# Side-chain changes in a minibinder against Arabidopsis GNAT10

The starting design is an 86-residue helical minibinder modelled against the chloroplastic GCN5-related N-acetyltransferase 10 (GNAT10) of Arabidopsis thaliana.

Target sequence: CASTESLTSLTQNNAAEIELKYLVSQHGWDVRRLNRDDEDEIRRVSLVQAEAFHIPLALFDDFFFMFFQAEVLSALLYKLKNSPPDRYACLVAEQTSETETLSSSSVVGVVDVTAQTESSVLRYFPGVEEYLYVSGLAVSKSQRRKKMASTLLKACDVLCYLWGFKLLALRAYEDDAAARNLYSNAGYSVVETDPLWTSTWIGRKRRVLMSKRFS

Starting binder: DPEAQALAWEAVRLMTVAYFYEALKKLDEAIKINPENAQVYLRMGLILFYKGRHDEAVRAFERAVEVAPTDPLAKYALEIAKEVKE

Structure prediction before any mutation:
Amino acid sequence: CASTESLTSLTQNNAAEIELKYLVSQHGWDVRRLNRDDEDEIRRVSLVQAEAFHIPLALFDDFFFMFFQAEVLSALLYKLKNSPPDRYACLVAEQTSETETLSSSSVVGVVDVTAQTESSVLRYFPGVEEYLYVSGLAVSKSQRRKKMASTLLKACDVLCYLWGFKLLALRAYEDDAAARNLYSNAGYSVVETDPLWTSTWIGRKRRVLMSKRFS
Amino acid sequence: DPEAQALAWEAVRLMTVAYFYEALKKLDEAIKINPENAQVYLRMGLILFYKGRHDEAVRAFERAVEVAPTDPLAKYALEIAKEVKE
Repeated sequence: CASTESLTSLTQNNAAEIELKYLVSQHGWDVRRLNRDDEDEIRRVSLVQAEAFHIPLALFDDFFFMFFQAEVLSALLYKLKNSPPDRYACLVAEQTSETETLSSSSVVGVVDVTAQTESSVLRYFPGVEEYLYVSGLAVSKSQRRKKMASTLLKACDVLCYLWGFKLLALRAYEDDAAARNLYSNAGYSVVETDPLWTSTWIGRKRRVLMSKRFS
Repeated sequence: DPEAQALAWEAVRLMTVAYFYEALKKLDEAIKINPENAQVYLRMGLILFYKGRHDEAVRAFERAVEVAPTDPLAKYALEIAKEVKE
């Protein structure tokens, strides 16, 4: 691996040094942890997430978007306040600049990483007691969205290694081929698909559980 | 109630990534523990509305107004949901 010595250097850092400015810099994208003391950045992150996951409505869309974004912001604030710094991270992506300092207005991609112990995942991995769950991958419309998303996913790998976890897990909708291809190219493999009847009988869209292991 | 609060916040996390069925299940668990939480009913209503289940969304927003009669968000959400249903 071309970055083995870089990872070795990072592994000698402890959890207190995870606050280094950039976890990954590649393809013109820099990924770092969200600055929890920057209100504007927190609001910008909630906007990026809300834009990615809001379902547009024919009527009263502005009200429902505002409502949805307020809930996204509240959840982010709750997690930042109540989660240990080595068990939750909100990762943010911004465009690489040789001369710019960090700015909350520059955030254009986000992903959440949370330590979990859910039996619905662990039952497939004997001997694993906990894993990092990747969720909320959202990128603003921009040039090179796929490269931004892949850089965010690589930063999840770095955190997994730095925090001493052996397993990353995530879920994607079965019918979302773009997301499944993105995760597959990032080294995730399908572990389990929701039962067929969940989409047919109870109206639930089927998901796949995907994982990435580290030795 | 810490248990009801944790369920409600987990539901918001699921809602944020559009896992609406799972979010609704968590919200239903939360109201069984604490049926006086207007915010839970508001979140249920929002999710049901996104799913096109407008009759159920109206009922959830009605419960939110019943629990918190002076909450302007609950009142406005109910008005909008009724207008769309009709």

The binder's third and fifth helices cover a hydrophobic patch that includes target Leu57, Phe60, Phe63, Phe64, Phe67 and Phe68. Its first helix follows the target helix from Glu71 to Tyr78, and the next loop reaches target strand residues Arg171, Tyr173 and Arg207. All structures are predicted, and every outcome is calculated from them rather than measured. Each mutant is made from, and compared with, the running best, initially the starting design.

## Valine in place of Trp9, phenylalanine in place of Leu42

Binder Trp9 rests on target Ser74, Ala75 and Tyr78, while Leu42 only grazes target Phe67. Computed binding goes down sharply, and the mutant cannot be placed reliably. Lost aromatic surface at position 9 or crowding at 42 could be responsible.

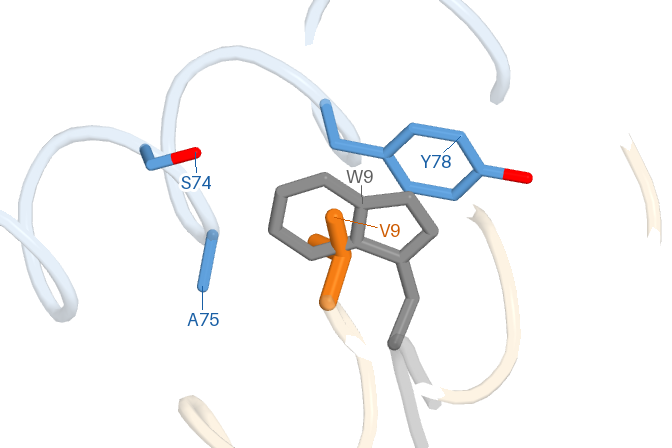
Valine (orange) in place of Trp9 (gray), with target Ser74, Ala75 and Tyr78 (blue). The close-ups each come from a single predicted structure, whose polar contacts are dashed; a bond that most other predictions lack is treated as absent in the text.

## Glutamine in place of Met15

Met15, in the binder's first helix, lies against target Glu71. The change is predicted to destabilize the complex severely. No dependable binding arrangement emerges. Glutamine is similar in length, so its polarity is the likely problem.

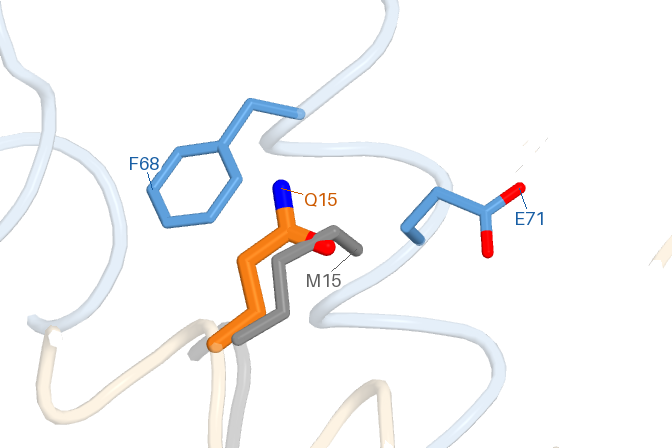
Glutamine in place of Met15, near target Phe68 and Glu71.

## Arginine in place of Val12, serine in place of Leu42

Binder Val12 touches target Glu71 and Ala75, and Leu42 sits at the edge of target Phe67. Predicted affinity is far lower, and the binder's placement is uncertain. Arginine may be too long despite its complementary charge, or serine may weaken the third helix's packing.

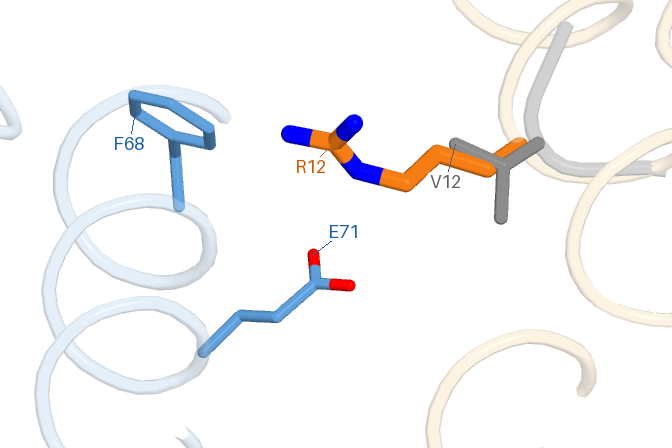
Arginine in place of Val12, with the old binder overlaid on the new pose beside target Phe68 and Glu71.

## Valine in place of Tyr50

From the binder's third helix, Tyr50 hydrogen-bonds to target His54 and nestles against it, Ile55, Leu57 and Phe68. The modelled interface deteriorates greatly, leaving no trustworthy contacts. Valine is probably too short to fill the ring's space.

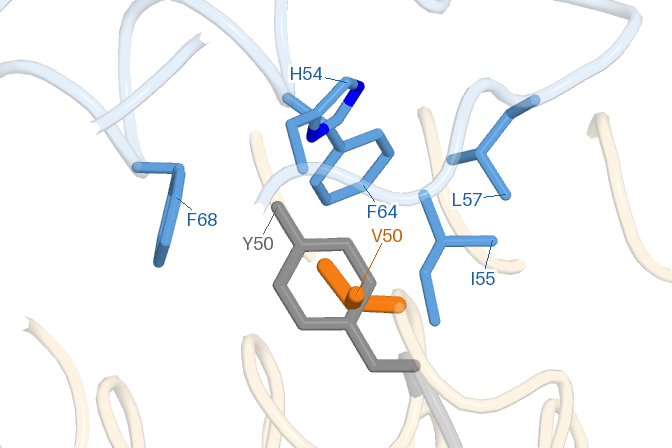
Valine in place of Tyr50, amid target His54, Ile55, Leu57, Phe64 and Phe68.

## Leucine in place of Val12, tryptophan in place of Tyr19

Binder Val12 meets target Glu71 and Ala75. Tyr19, in the binder's loop, leans on target Tyr173 and Arg207 and hydrogen-bonds to the Arg171 backbone. Computed binding goes up by a large margin, and this mutant becomes the running best.

Leu12 additionally reaches target Ser74, which binder Trp9 gives up for target Lys79. Trp19 loses the hydrogen bond but spreads across target Arg171, Ala172, Tyr173 and Arg207. Fuller packing plausibly explains the gain, though neither change can be credited alone.

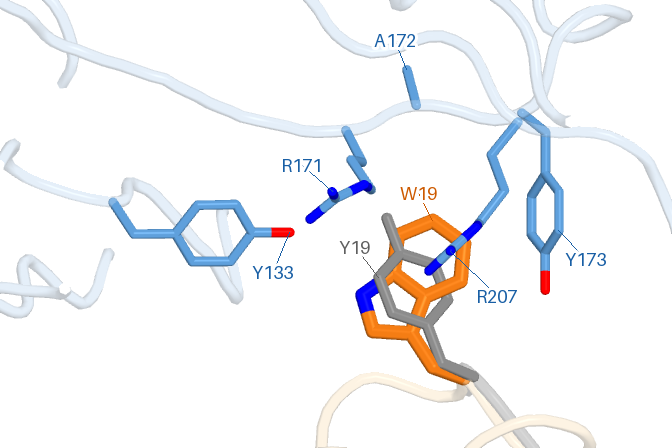
Tryptophan in place of Tyr19, with target Tyr133, Arg171, Ala172, Tyr173 and Arg207.

## Threonine in place of Ala18

The binder's loop residue Ala18 touches target Phe53 and makes a backbone hydrogen bond to target Tyr173. Threonine is predicted to be very harmful. The model settles on no convincing arrangement, perhaps because a branched side chain crowds or distorts the loop.

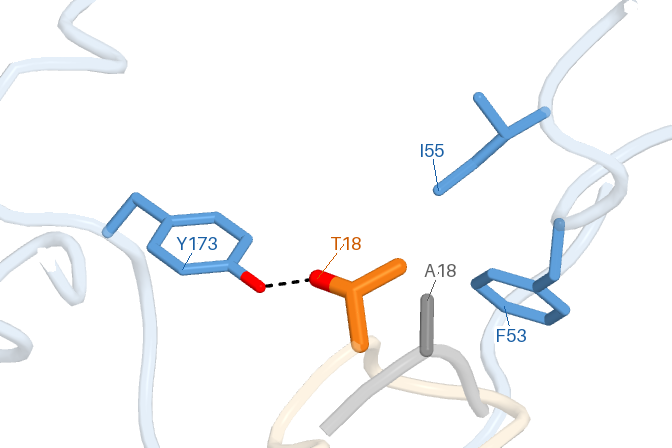
Threonine in place of Ala18, beside target Phe53, Ile55 and Tyr173.

## Serine in place of Thr16

Thr16, late in the binder's first helix, contacts target Val72. Predicted affinity is slightly higher, and serine is carried forward. It retains Val72, and binder Phe20 gains target Phe68. However, Trp9 loses target Ala75 and Lys79, and Ala18 loses its hydrogen bond. These mixed shifts do not clearly explain the gain.

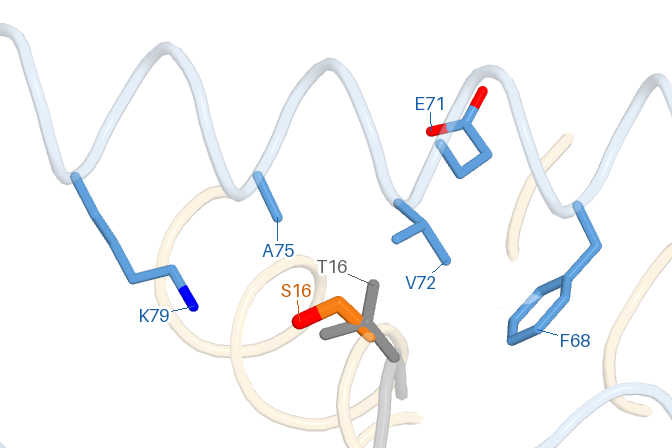
Serine in place of Thr16, with target Phe68, Glu71, Val72, Ala75 and Lys79.

## Leucine in place of Tyr21

Tyr21, on the binder's second helix, lies against target Trp201 and Arg204. Computed binding is essentially unchanged, so the running best keeps tyrosine. Leucine holds only Arg204, while binder Lys25 picks up Trp201, among other shifts. A ring appears dispensable here.

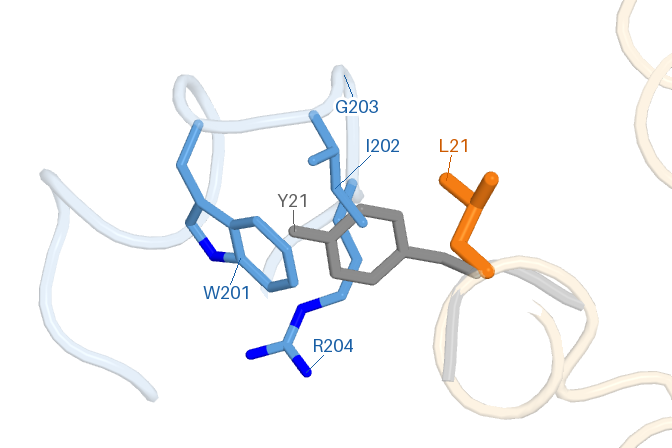
Leucine in place of Tyr21, near target Trp201, Ile202, Gly203 and Arg204.

## Phenylalanine in place of Tyr21, methionine in place of Phe61

Binder Tyr21 contacts target Trp201 and Arg204, and Phe61, on the binder's fourth helix, contacts target Phe67. Together the changes are predicted to destabilize the complex strongly.

Phe21 meets target Ile202 and Arg204, while Met61 merely brushes target Phe64. Contacts also shift elsewhere, including loss of the salt bridge from binder Glu22 to target Arg204. Since position 21 tolerates leucine, removing the ring at 61 is the likelier cause, although it is not tested alone.

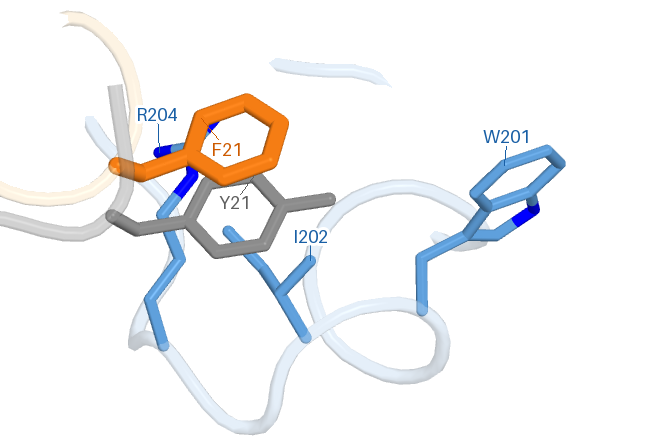
Phenylalanine in place of Tyr21, with target Trp201, Ile202 and Arg204.

## Glycine in place of Phe49

Phe49, in the binder's third helix, covers target Leu57 and Phe64. Computed binding drops steeply, and the mutant finds no well-defined position. Glycine removes the hydrophobic side chain and probably loosens the helix too.

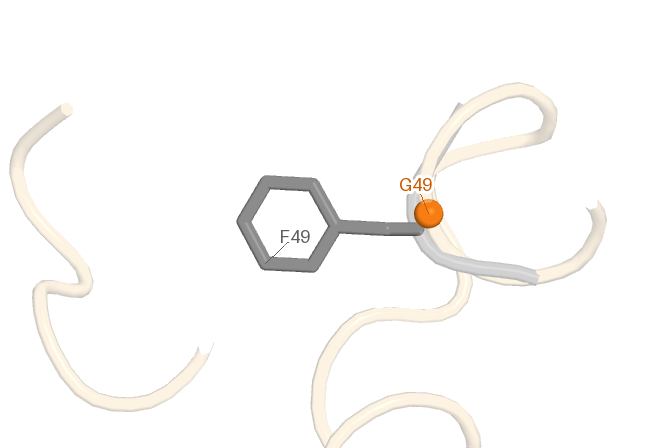
Glycine in place of Phe49, with the old binder overlaid on the new pose and no target residue close enough to draw.

## Histidine in place of Tyr50

Binder Tyr50 still sits among target His54, Ile55, Leu57 and Phe68, hydrogen-bonded to His54. With histidine, predicted affinity is much lower. New contacts cannot be assigned reliably, but the smaller, more polar ring likely suits these mostly hydrophobic neighbors poorly.

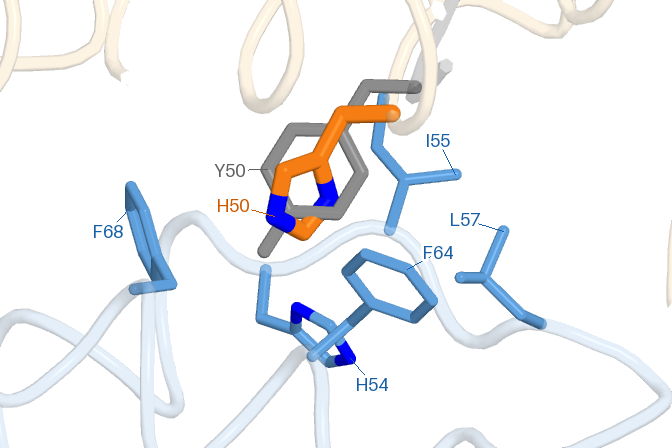
Histidine in place of Tyr50, among target His54, Ile55, Leu57, Phe64 and Phe68.

## Glutamate in place of Val17, tryptophan in place of Tyr21

Val17 ends the binder's first helix against target Gly136, while Tyr21 touches target Trp201 and Arg204. The modelled interface improves slightly, and both changes enter the running best.

Glu17 keeps Gly136, forms a salt bridge with target Lys79 and hydrogen-bonds to target Ser135. Trp21 makes no consistent target contact. The new polar interactions may supply the gain, tempered by repulsion from nearby target Asp112, but the changes are not separated.

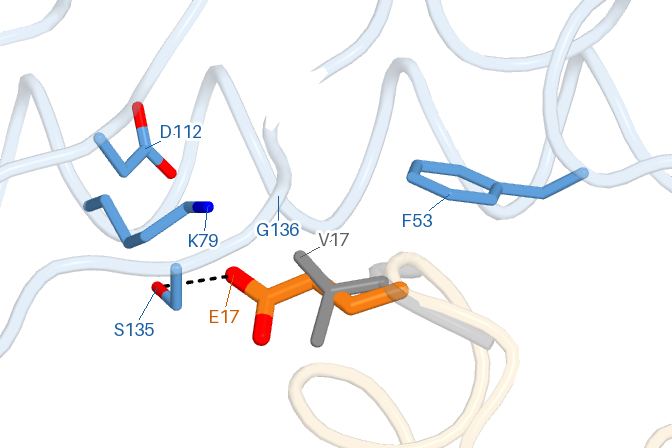
Glutamate in place of Val17, with target Phe53, Lys79, Asp112, Ser135 and Gly136.

## Tyrosine in place of Trp9

Binder Trp9 now rests on target Tyr78 alone. Computed binding probably goes down, so tryptophan stays. Tyrosine retains Tyr78 and adds target Lys79, so the contacts do not account for the apparent loss.

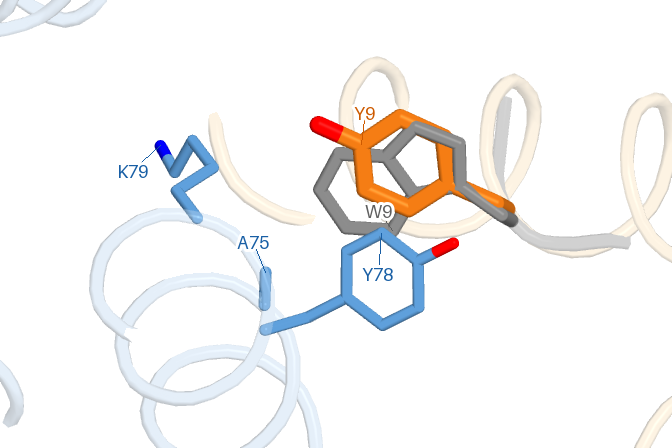
Tyrosine in place of Trp9, beside target Ala75, Tyr78 and Lys79.

## Asparagine in place of Leu12

Binder Leu12 lies over target Glu71, Ser74 and Ala75. The change is predicted to be harmless but brings no gain, and leucine remains. Asparagine touches Ala75 and hydrogen-bonds to Glu71 and to the backbones of both. These bonds may offset packing lost by binder Met15, Arg43 and Leu46.

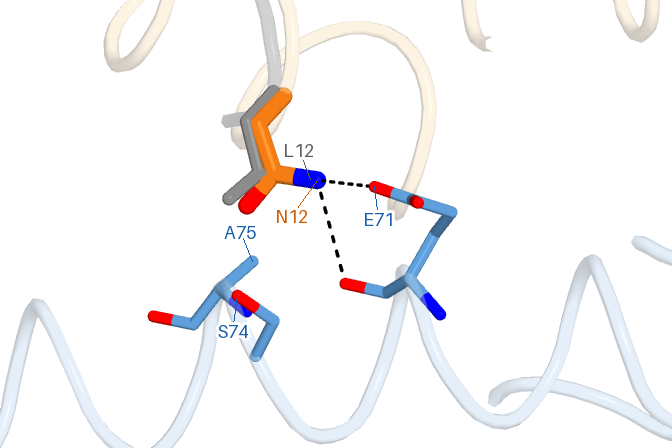
Asparagine in place of Leu12, with target Glu71, Ser74 and Ala75.

## Phenylalanine in place of Tyr50

This change removes the hydroxyl from binder Tyr50, which hydrogen-bonds to target His54 and contacts Ile55, Leu57 and Phe68. Predicted affinity is about the same, and the running best stands. Phenylalanine loses His54 but keeps the hydrophobic neighbors. Alongside the valine and histidine mutants, this suggests that a large, nonpolar ring matters more than the hydrogen bond.

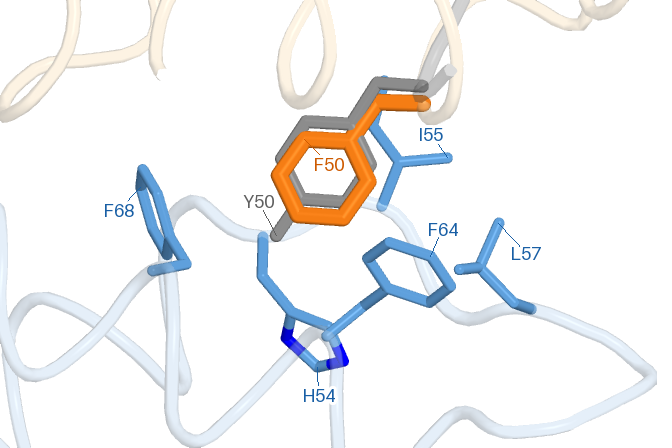
Phenylalanine in place of Tyr50, surrounded by target His54, Ile55, Leu57, Phe64 and Phe68.

## The final design and what the predictions favor

The best design overall carries Leu12, Ser16, Glu17, Trp19 and Trp21. Its interface is modelled with confidence, and its predicted affinity is far higher than the starting design's.

Final binder: DPEAQALAWEALRLMSEAWFWEALKKLDEAIKINPENAQVYLRMGLILFYKGRHDEAVRAFERAVEVAPTDPLAKYALEIAKEVKE

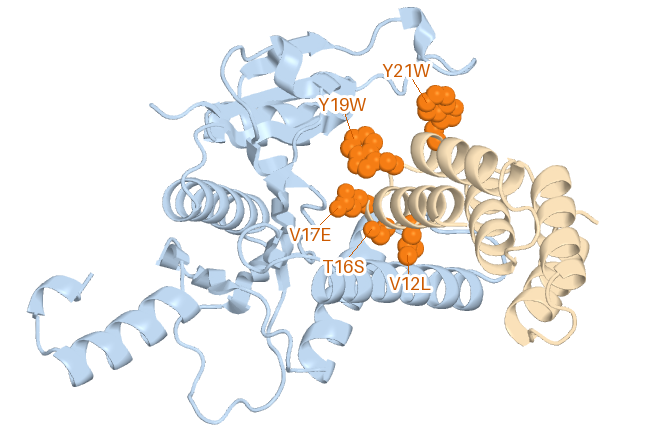
The final complex, with the target pale blue, the binder pale orange and side chains that differ from the start as orange spheres.

The predictions favor broad hydrophobic coverage of the target's phenylalanine-rich patch, with Phe49 on the binder, tyrosine or phenylalanine at 50, and probably Phe61. Binder Leu46 and the fifth helix also cover this patch, although they are not varied.

Along the binder's first helix, the favored residues are methionine at 15, probably tryptophan at 9, leucine or asparagine at 12, and, narrowly, serine at 16. The loop does best with a small alanine at 18 and a broad tryptophan at 19, whose predicted benefit comes paired with Leu12. Glutamate at 17 appears to suit target Lys79 and Ser135, while binder position 21 seems permissive.

The predictions argue against glycine at 49, a short or polar side chain at 50, glutamine at 15 and threonine at 18. Valine at 9, arginine at 12, phenylalanine or serine at 42 and methionine at 61 also warrant caution, though each is seen only alongside another change.